# Editing a minibinder against an Achromobacter copper-binding protein

The target is a copper-binding protein from Achromobacter: MKNQKSVFTPVARLAMAGLLAGTLAMPLAASARVVGAALTTATGKVTAVDQASRTITLQGENGNTVEIMAGPNVRNFQQIKPGDTLTLDYYESVAVAVRPAGSGAPEVVTETSSTRSPKGAMPAGAAGRQTTITAEIWHINKSANLVTLKGPQGGMRTIQVQDPALQARLQQLKEGDLVDFTITQAVAAAVRK

The starting binder is: QFYFNKKFKGKNALKQMTLFMIYMQPIQMGNEEAAENFLKLVKEKYGEEDYKELKKIIKEELQ

Predicted complex (target, then binder):
Amino acid sequence: MKNQKSVFTPVARLAMAGLLAGTLAMPLAASARVVGAALTTATGKVTAVDQASRTITLQGENGNTVEIMAGPNVRNFQQIKPGDTLTLDYYESVAVAVRPAGSGAPEVVTETSSTRSPKGAMPAGAAGRQTTITAEIWHINKSANLVTLKGPQGGMRTIQVQDPALQARLQQLKEGDLVDFTITQAVAAAVRK
Amino acid sequence: QFYFNKKFKGKNALKQMTLFMIYMQPIQMGNEEAAENFLKLVKEKYGEEDYKELKKIIKEELQ
């Protein structure tokens, strides 16, 4: 599943850039801000279905094909037939919030969600996942515009702030403050005869 | 877990259905900022008409 690997890698890079762009300027009690996001959409005609591997072959308007594997949570997979039209949407975002020292501890929290089409309708559904990673501001080197974050497992990462406007905002942060990175992922698919 | 009753019809039915289902995921997880960001991306990607139609569907289904 190449998309699962891609989701974590690009989102991590967006989170680092977004931390520098948004939340650093806010009062420490500020709400979360989305600092990076993407929406990917594909629509195609189902040309093949393999029930054993739970794989669908889609053909787009230009004749290009792609194979999609349905996860074990997809119900009604057996109703998908060649000739059907499928639309697949994928959304991901990263939001950043800063909280004052003492308001919590470094941690990872994951939430999930799902939505299903009405009874008797063609297969449609969506699933979501939200992971919040809380890190502690371990060190700020204001003259070098560096912020060192300590993650939930003790790992350290130093980020250099490159945007001059954001560099000025580093003065409002202090060591011990918490940074929440919230990664939100959602996928939806719908089939029509 | 969310279950909806609206039937989607018309030339954009598949698109609007999947967009609505995406919108509902951050809502169910309590993340209004991500839900609003998604709507912004829909407007940027598909334009004002699709964005307004999706907002109408959201209002009708969640009221």

All structures and binding outcomes here are computed, and none has been tested experimentally.

## Round 1: methionine in place of Thr18, lysine in place of Glu33

Are these edits, one in each binder helix, a predicted upgrade?

Result: No, a large predicted downgrade, with no reliable binding pose. In the starting binder, which remains the working design, Thr18 hydrogen-bonds to target Asp89 and Glu33 touches target Ala32. Methionine cannot donate that bond, though either edit could be responsible.

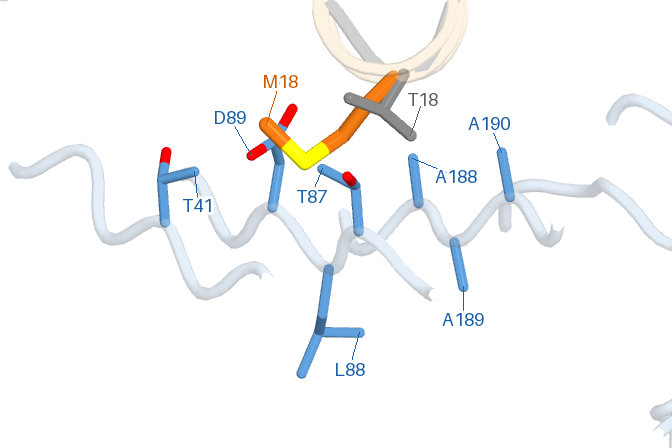
Methionine in place of Thr18, overlaid on the earlier pose near target Asp89, with the old side chain gray, the new orange and target residues blue. These views use one predicted model apiece and draw its polar contacts as dashes; the text goes by what most predictions agree on, which may be fewer bonds.

## Round 2: tyrosine in place of Leu14, histidine in place of Met21

Does the binder gain or lose predicted affinity with these first-helix edits?

Result: It loses predicted affinity, so neither is kept. Tyr14 gives up leucine's contacts with target Thr85, Thr87 and Val191. His21 adds a hydrogen bond to target Thr115 but leaves target Ala124 and Ala188, which may prefer flexible, nonpolar methionine.

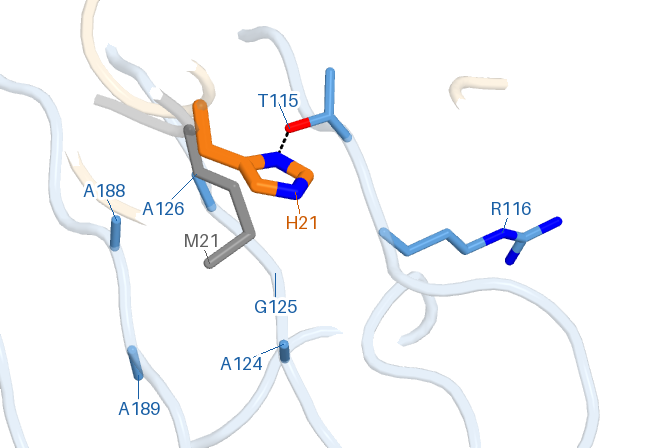
Histidine in place of Met21, near target Thr115, Ala124 and Ala188.

## Round 3: asparagine in place of Gln1, tyrosine in place of Lys45

Is predicted binding increased, decreased or unchanged?

Result: Sharply decreased, and the model cannot place the binder with confidence. The working design keeps its N-terminal Gln1, hydrogen-bonded to target Ser114, and its second-helix Lys45, resting against target Leu39. These modest contacts do not explain so large a loss.

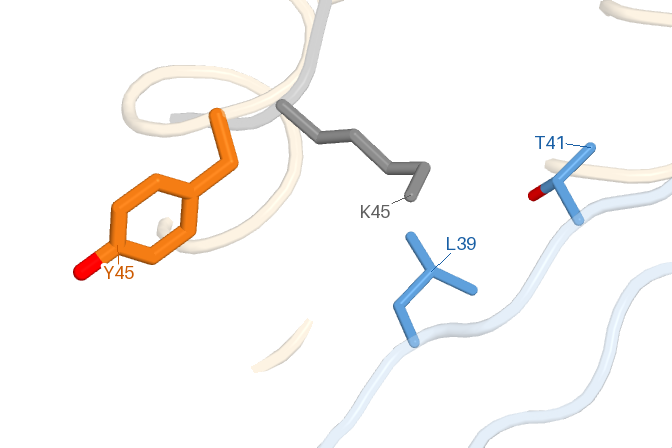
Tyrosine in place of Lys45, overlaid on the earlier pose near target Leu39 and Thr41.

## Round 4: leucine in place of Thr18, phenylalanine in place of Gln25

Is predicted binding lower or higher after these first-helix edits?

Result: Lower in the model, so both are dropped. Binder Gln25 hydrogen-bonds to target Ser113 and Thr115 and to the backbone of target Ser114 and Gly128. Phenylalanine finds packing nearby but makes none of those bonds, and Leu18 loses the bond to target Asp89. Nonpolar contact seems a poor substitute.

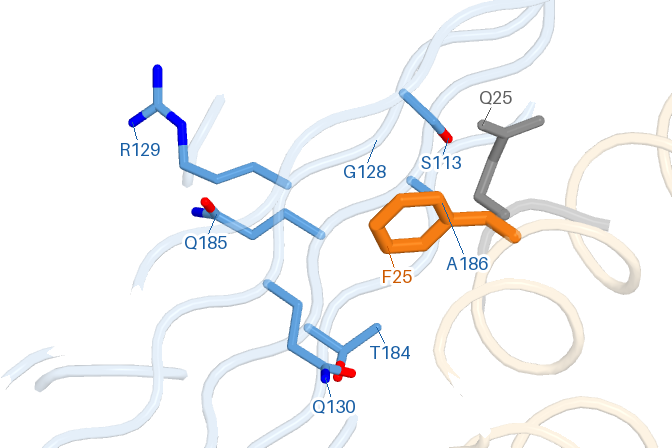
Phenylalanine in place of Gln25, near target Ser113, Gly128 and Gln130.

## Round 5: glutamate in place of Ile22, leucine in place of Glu33

Is this pair an expected upgrade?

Result: No, a large predicted downgrade with an uncertain pose, and it is discarded. Binder Ile22, in the first helix, lies against target Asp89, Tyr91 and Ala186 through Ala188. Glutamate would bring charge into a largely nonpolar patch beside another acid, a likelier problem than the edit at the binder's lightly engaged position 33.

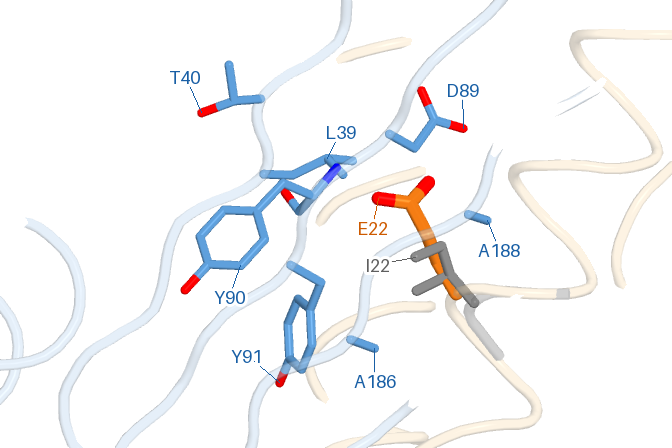
Glutamate in place of Ile22, overlaid on the earlier pose near target Asp89 and Tyr91.

## Round 6: glutamate in place of Leu41, tryptophan in place of Tyr46

Does this second-helix variant gain or lose predicted affinity?

Result: It loses much predicted affinity and has no dependable pose. The working design retains Leu41, nestled against target Ala37, Ala38, Leu39 and Tyr91, and Tyr46, hydrogen-bonded to target Thr41. Charge probably suits that hydrophobic patch poorly, and tryptophan lacks tyrosine's hydroxyl.

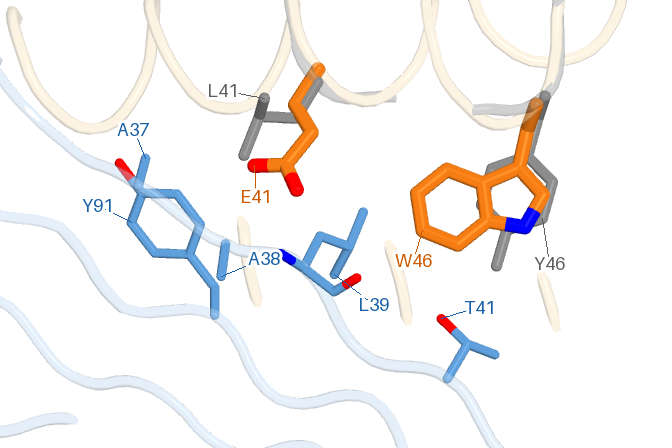
Glutamate in place of Leu41 and tryptophan in place of Tyr46, overlaid on the earlier pose near target Leu39 and Thr41.

## Round 7: histidine in place of Gln25, leucine in place of Lys45

Would you classify modeled binding as increased, decreased or unchanged?

Result: Greatly decreased, with no convincing modeled complex, so neither edit stays. Histidine's rigid ring may fail to reproduce glutamine's hydrogen bonds around target Ser113. The edit beside target Leu39 could also contribute.

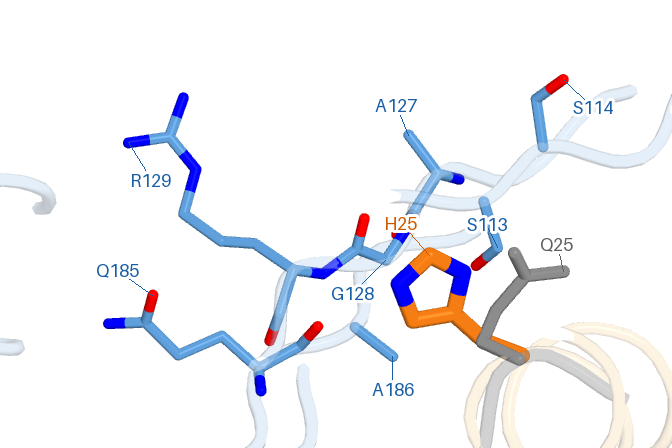
Histidine in place of Gln25, overlaid on the earlier pose near target Ser113 and Gly128.

## Round 8: threonine in place of Met24, tryptophan in place of Glu33

Is predicted binding lower or higher with this pair?

Result: Higher in the model, and both edits enter the working design. Binder Met24, in the first helix, only grazes target Thr115, whereas threonine hydrogen-bonds to it. Trp33 keeps the contact with target Ala32 and reaches target Ser31, while binder Gln1 gains contact with target Arg116. The new hydroxyl, the broad ring or both may help.

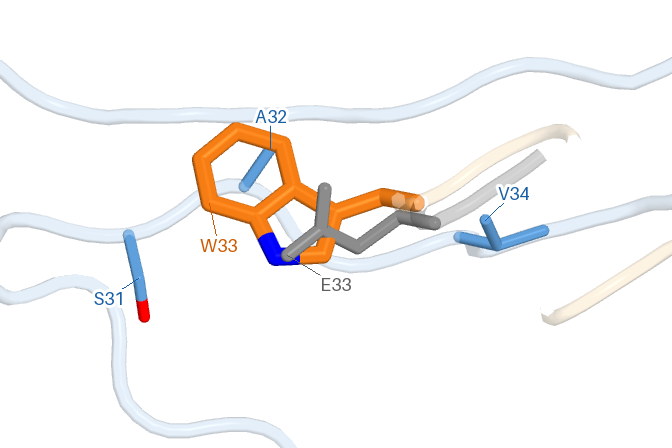
Tryptophan in place of Glu33, near target Ser31, Ala32 and Val34.

## Round 9: alanine in place of Pro26, leucine in place of Asn31, tyrosine in place of Phe38

Is this trio a predicted upgrade?

Result: No, a steep predicted downgrade with a doubtful pose, and it is set aside. Binder Asn31, between the helices, hydrogen-bonds to target Gln130 and Thr184, which leucine's side chain cannot do. Tyrosine adds a hydroxyl where Phe38 meets target Leu39 and Tyr91, and removing Pro26, which only skims the target, may reshape the first helix.

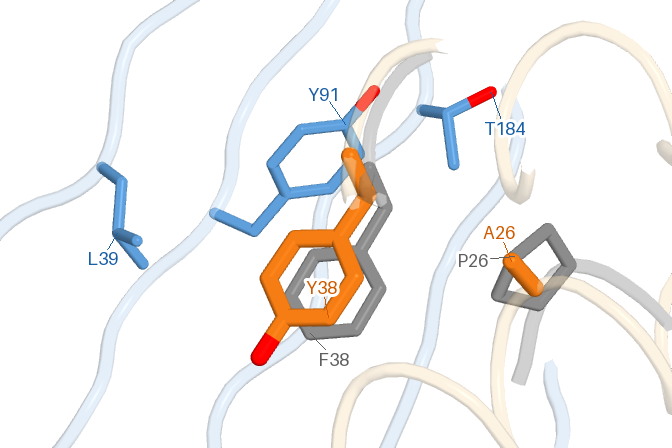
Tyrosine in place of Phe38 and alanine in place of Pro26, near target Leu39, Tyr91 and Thr184.

## Round 10: tyrosine in place of Phe2 and Ala13, phenylalanine in place of Met21

Does the binder gain or lose expected affinity?

Result: Expected affinity falls far and the pose is unreliable, so the working design stands. Binder Met21 lies over target Ala124, Gly125 and Ala126, where a rigid ring may fit badly. Phe2 pairs its backbone with target Ser114 and Arg116, and Ala13 brushes target Met122, so added bulk there could matter too.

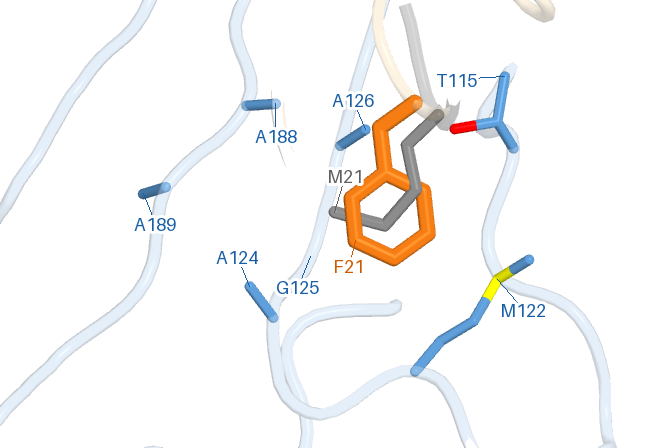
Phenylalanine in place of Met21, near target Ala124, Gly125 and Ala126.

## Round 11: valine in place of Lys15, tyrosine in place of Met29, lysine in place of Asn31

Is computed binding increased, decreased or unchanged?

Result: Strongly decreased, with no trustworthy computed pose, so nothing carries forward. In the first helix, Lys15 hardly meets the target, but Met29 spans target Glu111 to Ser113 and Gly128 to Gln130. Tyrosine may crowd these strands, while lysine may disrupt the hydrogen bonds of binder Asn31.

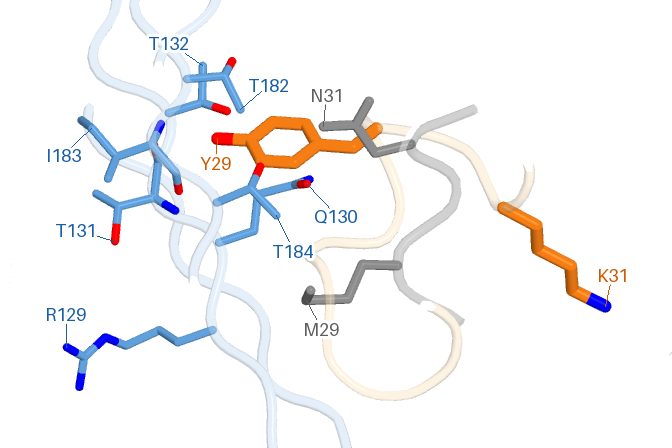
Tyrosine in place of Met29 and lysine in place of Asn31, overlaid on the earlier pose near target Gln130 and Thr184.

## Round 12: methionine in place of Gln1, valine in place of Phe2, isoleucine in place of Leu19

Is predicted binding lower or higher now?

Result: Far lower, with no secure modeled placement, and the edits are dropped. Binder Gln1 and Phe2 hold the N-terminus along target Ser114 to Arg116, while first-helix Leu19 has little target contact. The terminal pairing may be disturbed, though its backbone bonds need no particular side chain.

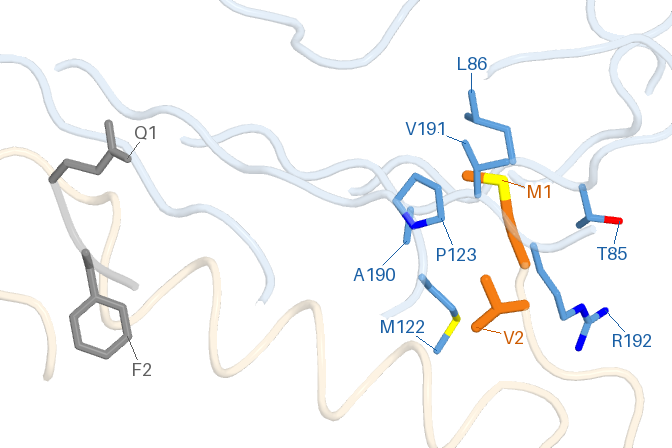
Methionine in place of Gln1 and valine in place of Phe2, overlaid on the earlier pose with target Met122 and Arg192.

## Round 13: isoleucine in place of Leu14, aspartate in place of Gln25, glutamate in place of Asn31

Is this combination a modeled upgrade?

Result: No, a large modeled downgrade without a clear pose, so it is not kept. The amides of binder Gln25 and Asn31 can donate and accept hydrogen bonds, whereas carboxylates only accept, which may leave target partners unsatisfied. The effect of isoleucine, near target Met122, cannot be separated.

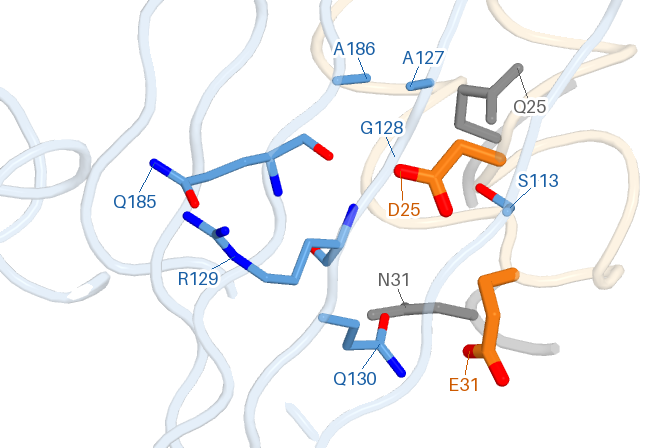
Aspartate in place of Gln25 and glutamate in place of Asn31, overlaid on the earlier pose near target Ser113 and Gln130.

## Round 14: tyrosine in place of Thr18, alanine in place of Val42

Does this variant gain or lose predicted affinity?

Result: It loses predicted affinity heavily and is discarded. Tyr18 lacks threonine's hydrogen bond to target Asp89 and its contacts with target Ala188 to Ala190. Binder Ile22 also leaves target Tyr91, Ala186 and Val187, suggesting that the ring props the helix away. Second-helix position 42 only grazes target Leu39 either way.

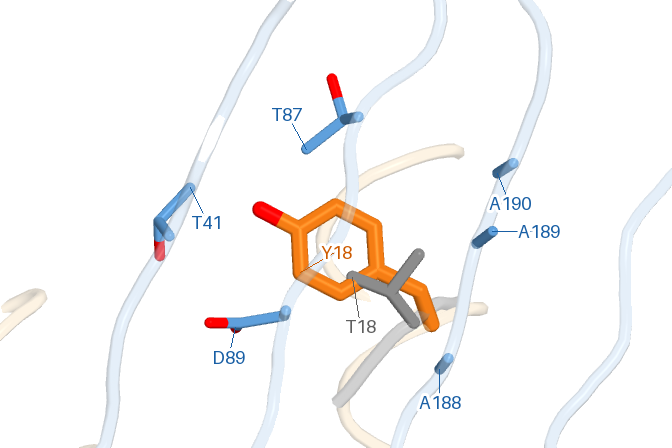
Tyrosine in place of Thr18, near target Thr87, Asp89 and Ala188.

## Round 15: proline in place of Leu14, leucine in place of Met17 and Trp33

Is expected binding increased, decreased or unchanged?

Result: Increased in the model, and all three edits join the working design. Pro14 still meets target Met122 and Arg192 but releases target Ala190, which Leu17 picks up. Leu33 trades target Ser31 for target Arg33 and Val34. In the binder's opening loop, Lys7 reaches target Pro118 and the Lys11 backbone hydrogen-bonds to target Arg192. Proline, often comfortable near a helix's start, may help position this loop, but no edit can be credited alone.

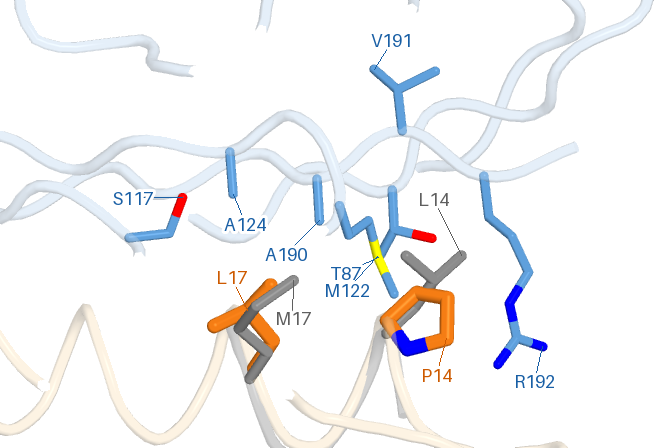
Proline in place of Leu14 and leucine in place of Met17, near target Met122, Ala190 and Arg192.

## Round 16: methionine in place of Lys6, isoleucine in place of Pro14

Is modeled binding lower or higher after these edits?

Result: Lower in the model, so the working design holds. Ile14 exchanges target Met122 for target Ala190, and Met6 loses lysine's faint contact with target Pro118. Binder Phe2 also loses its backbone bond to target Arg116, suggesting that the opening loop shifts.

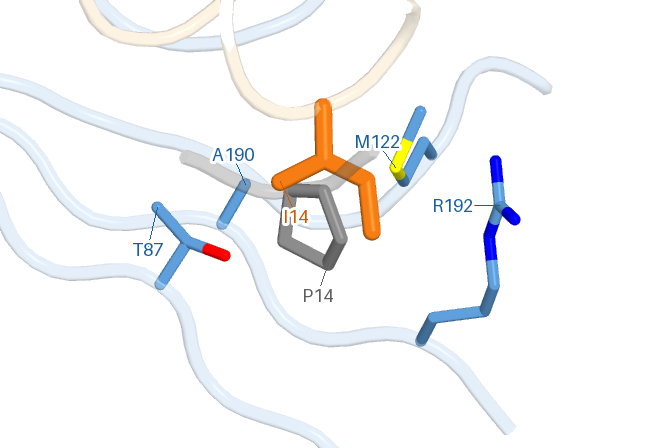
Isoleucine in place of Pro14, near target Met122, Ala190 and Arg192.

## Round 17: aspartate in place of Ala13, serine in place of Met29

Are these first-helix edits a predicted upgrade?

Result: No, a predicted downgrade, and neither stays. Ser29 replaces methionine's broad packing with a hydrogen bond to target Glu111. Asp13 scarcely meets the target, but the nearby backbones of binder Gly10 and Lys11 lose their bonds to target Arg192. Either loss could matter.

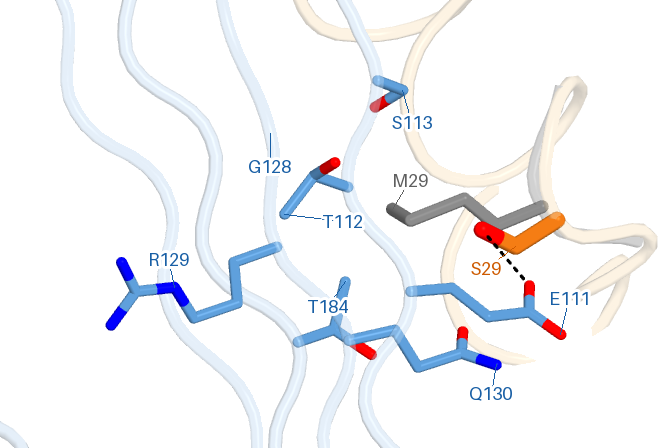
Serine in place of Met29, near target Glu111, Ser113 and Gln130.

## Round 18: asparagine in place of Gln25 and Met29

Does the binder gain or lose predicted affinity?

Result: Neither; predicted affinity is about the same, and the working design is unchanged. Asn25 preserves glutamine's hydrogen bonds with a shorter amide. Asn29 touches only target Glu111, so methionine's broad packing appears dispensable here and may not explain the previous round's loss.

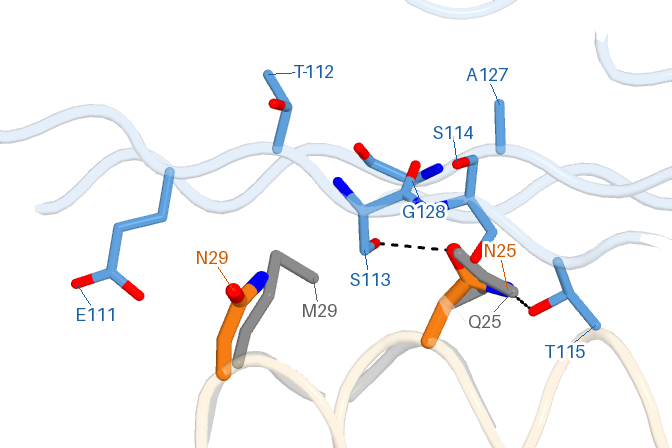
Asparagine in place of Gln25 and Met29, near target Glu111, Ser113 and Thr115.

## What this target wants from a binder

The best design comes from round 15 and is predicted to bind far better than the start. It carries Pro14, Leu17, Thr24 and Leu33: QFYFNKKFKGKNAPKQLTLFMIYTQPIQMGNELAAENFLKLVKEKYGEEDYKELKKIIKEELQ

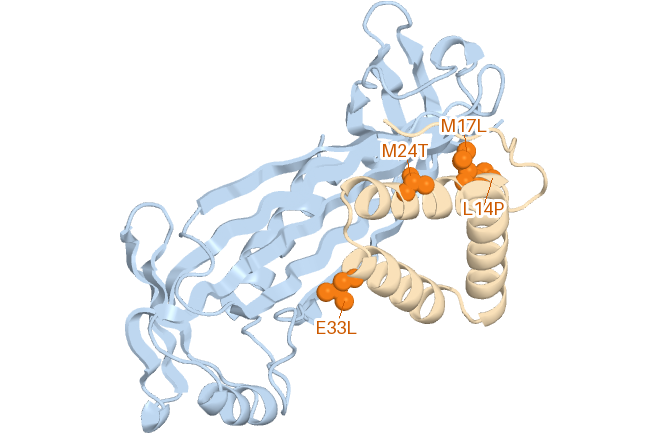
The final complex, with the target pale blue, the binder pale orange and side chains that differ from the start as orange spheres.

Because edits come in groups, preferences at single positions are inferences. The predictions favor a first helix with well-placed polar groups: a small hydroxyl at binder position 18 for target Asp89, threonine at 24 for target Thr115, and a neutral amide at 25 between target Ser113 and Gly128. They also favor keeping binder Asn31, Tyr46 and the N-terminal backbone pairing.

Around these bonds, the predictions favor nonpolar binder residues: Pro14 and Leu17 near target Met122, Met21 and Ile22 over the alanine-rich strands, Leu33 by target Val34, and Phe38 and Leu41 against target Leu39 and Tyr91. They argue against bulk at binder position 18, rings at 21 or 25, and acids at 22, 25, 31 or 41.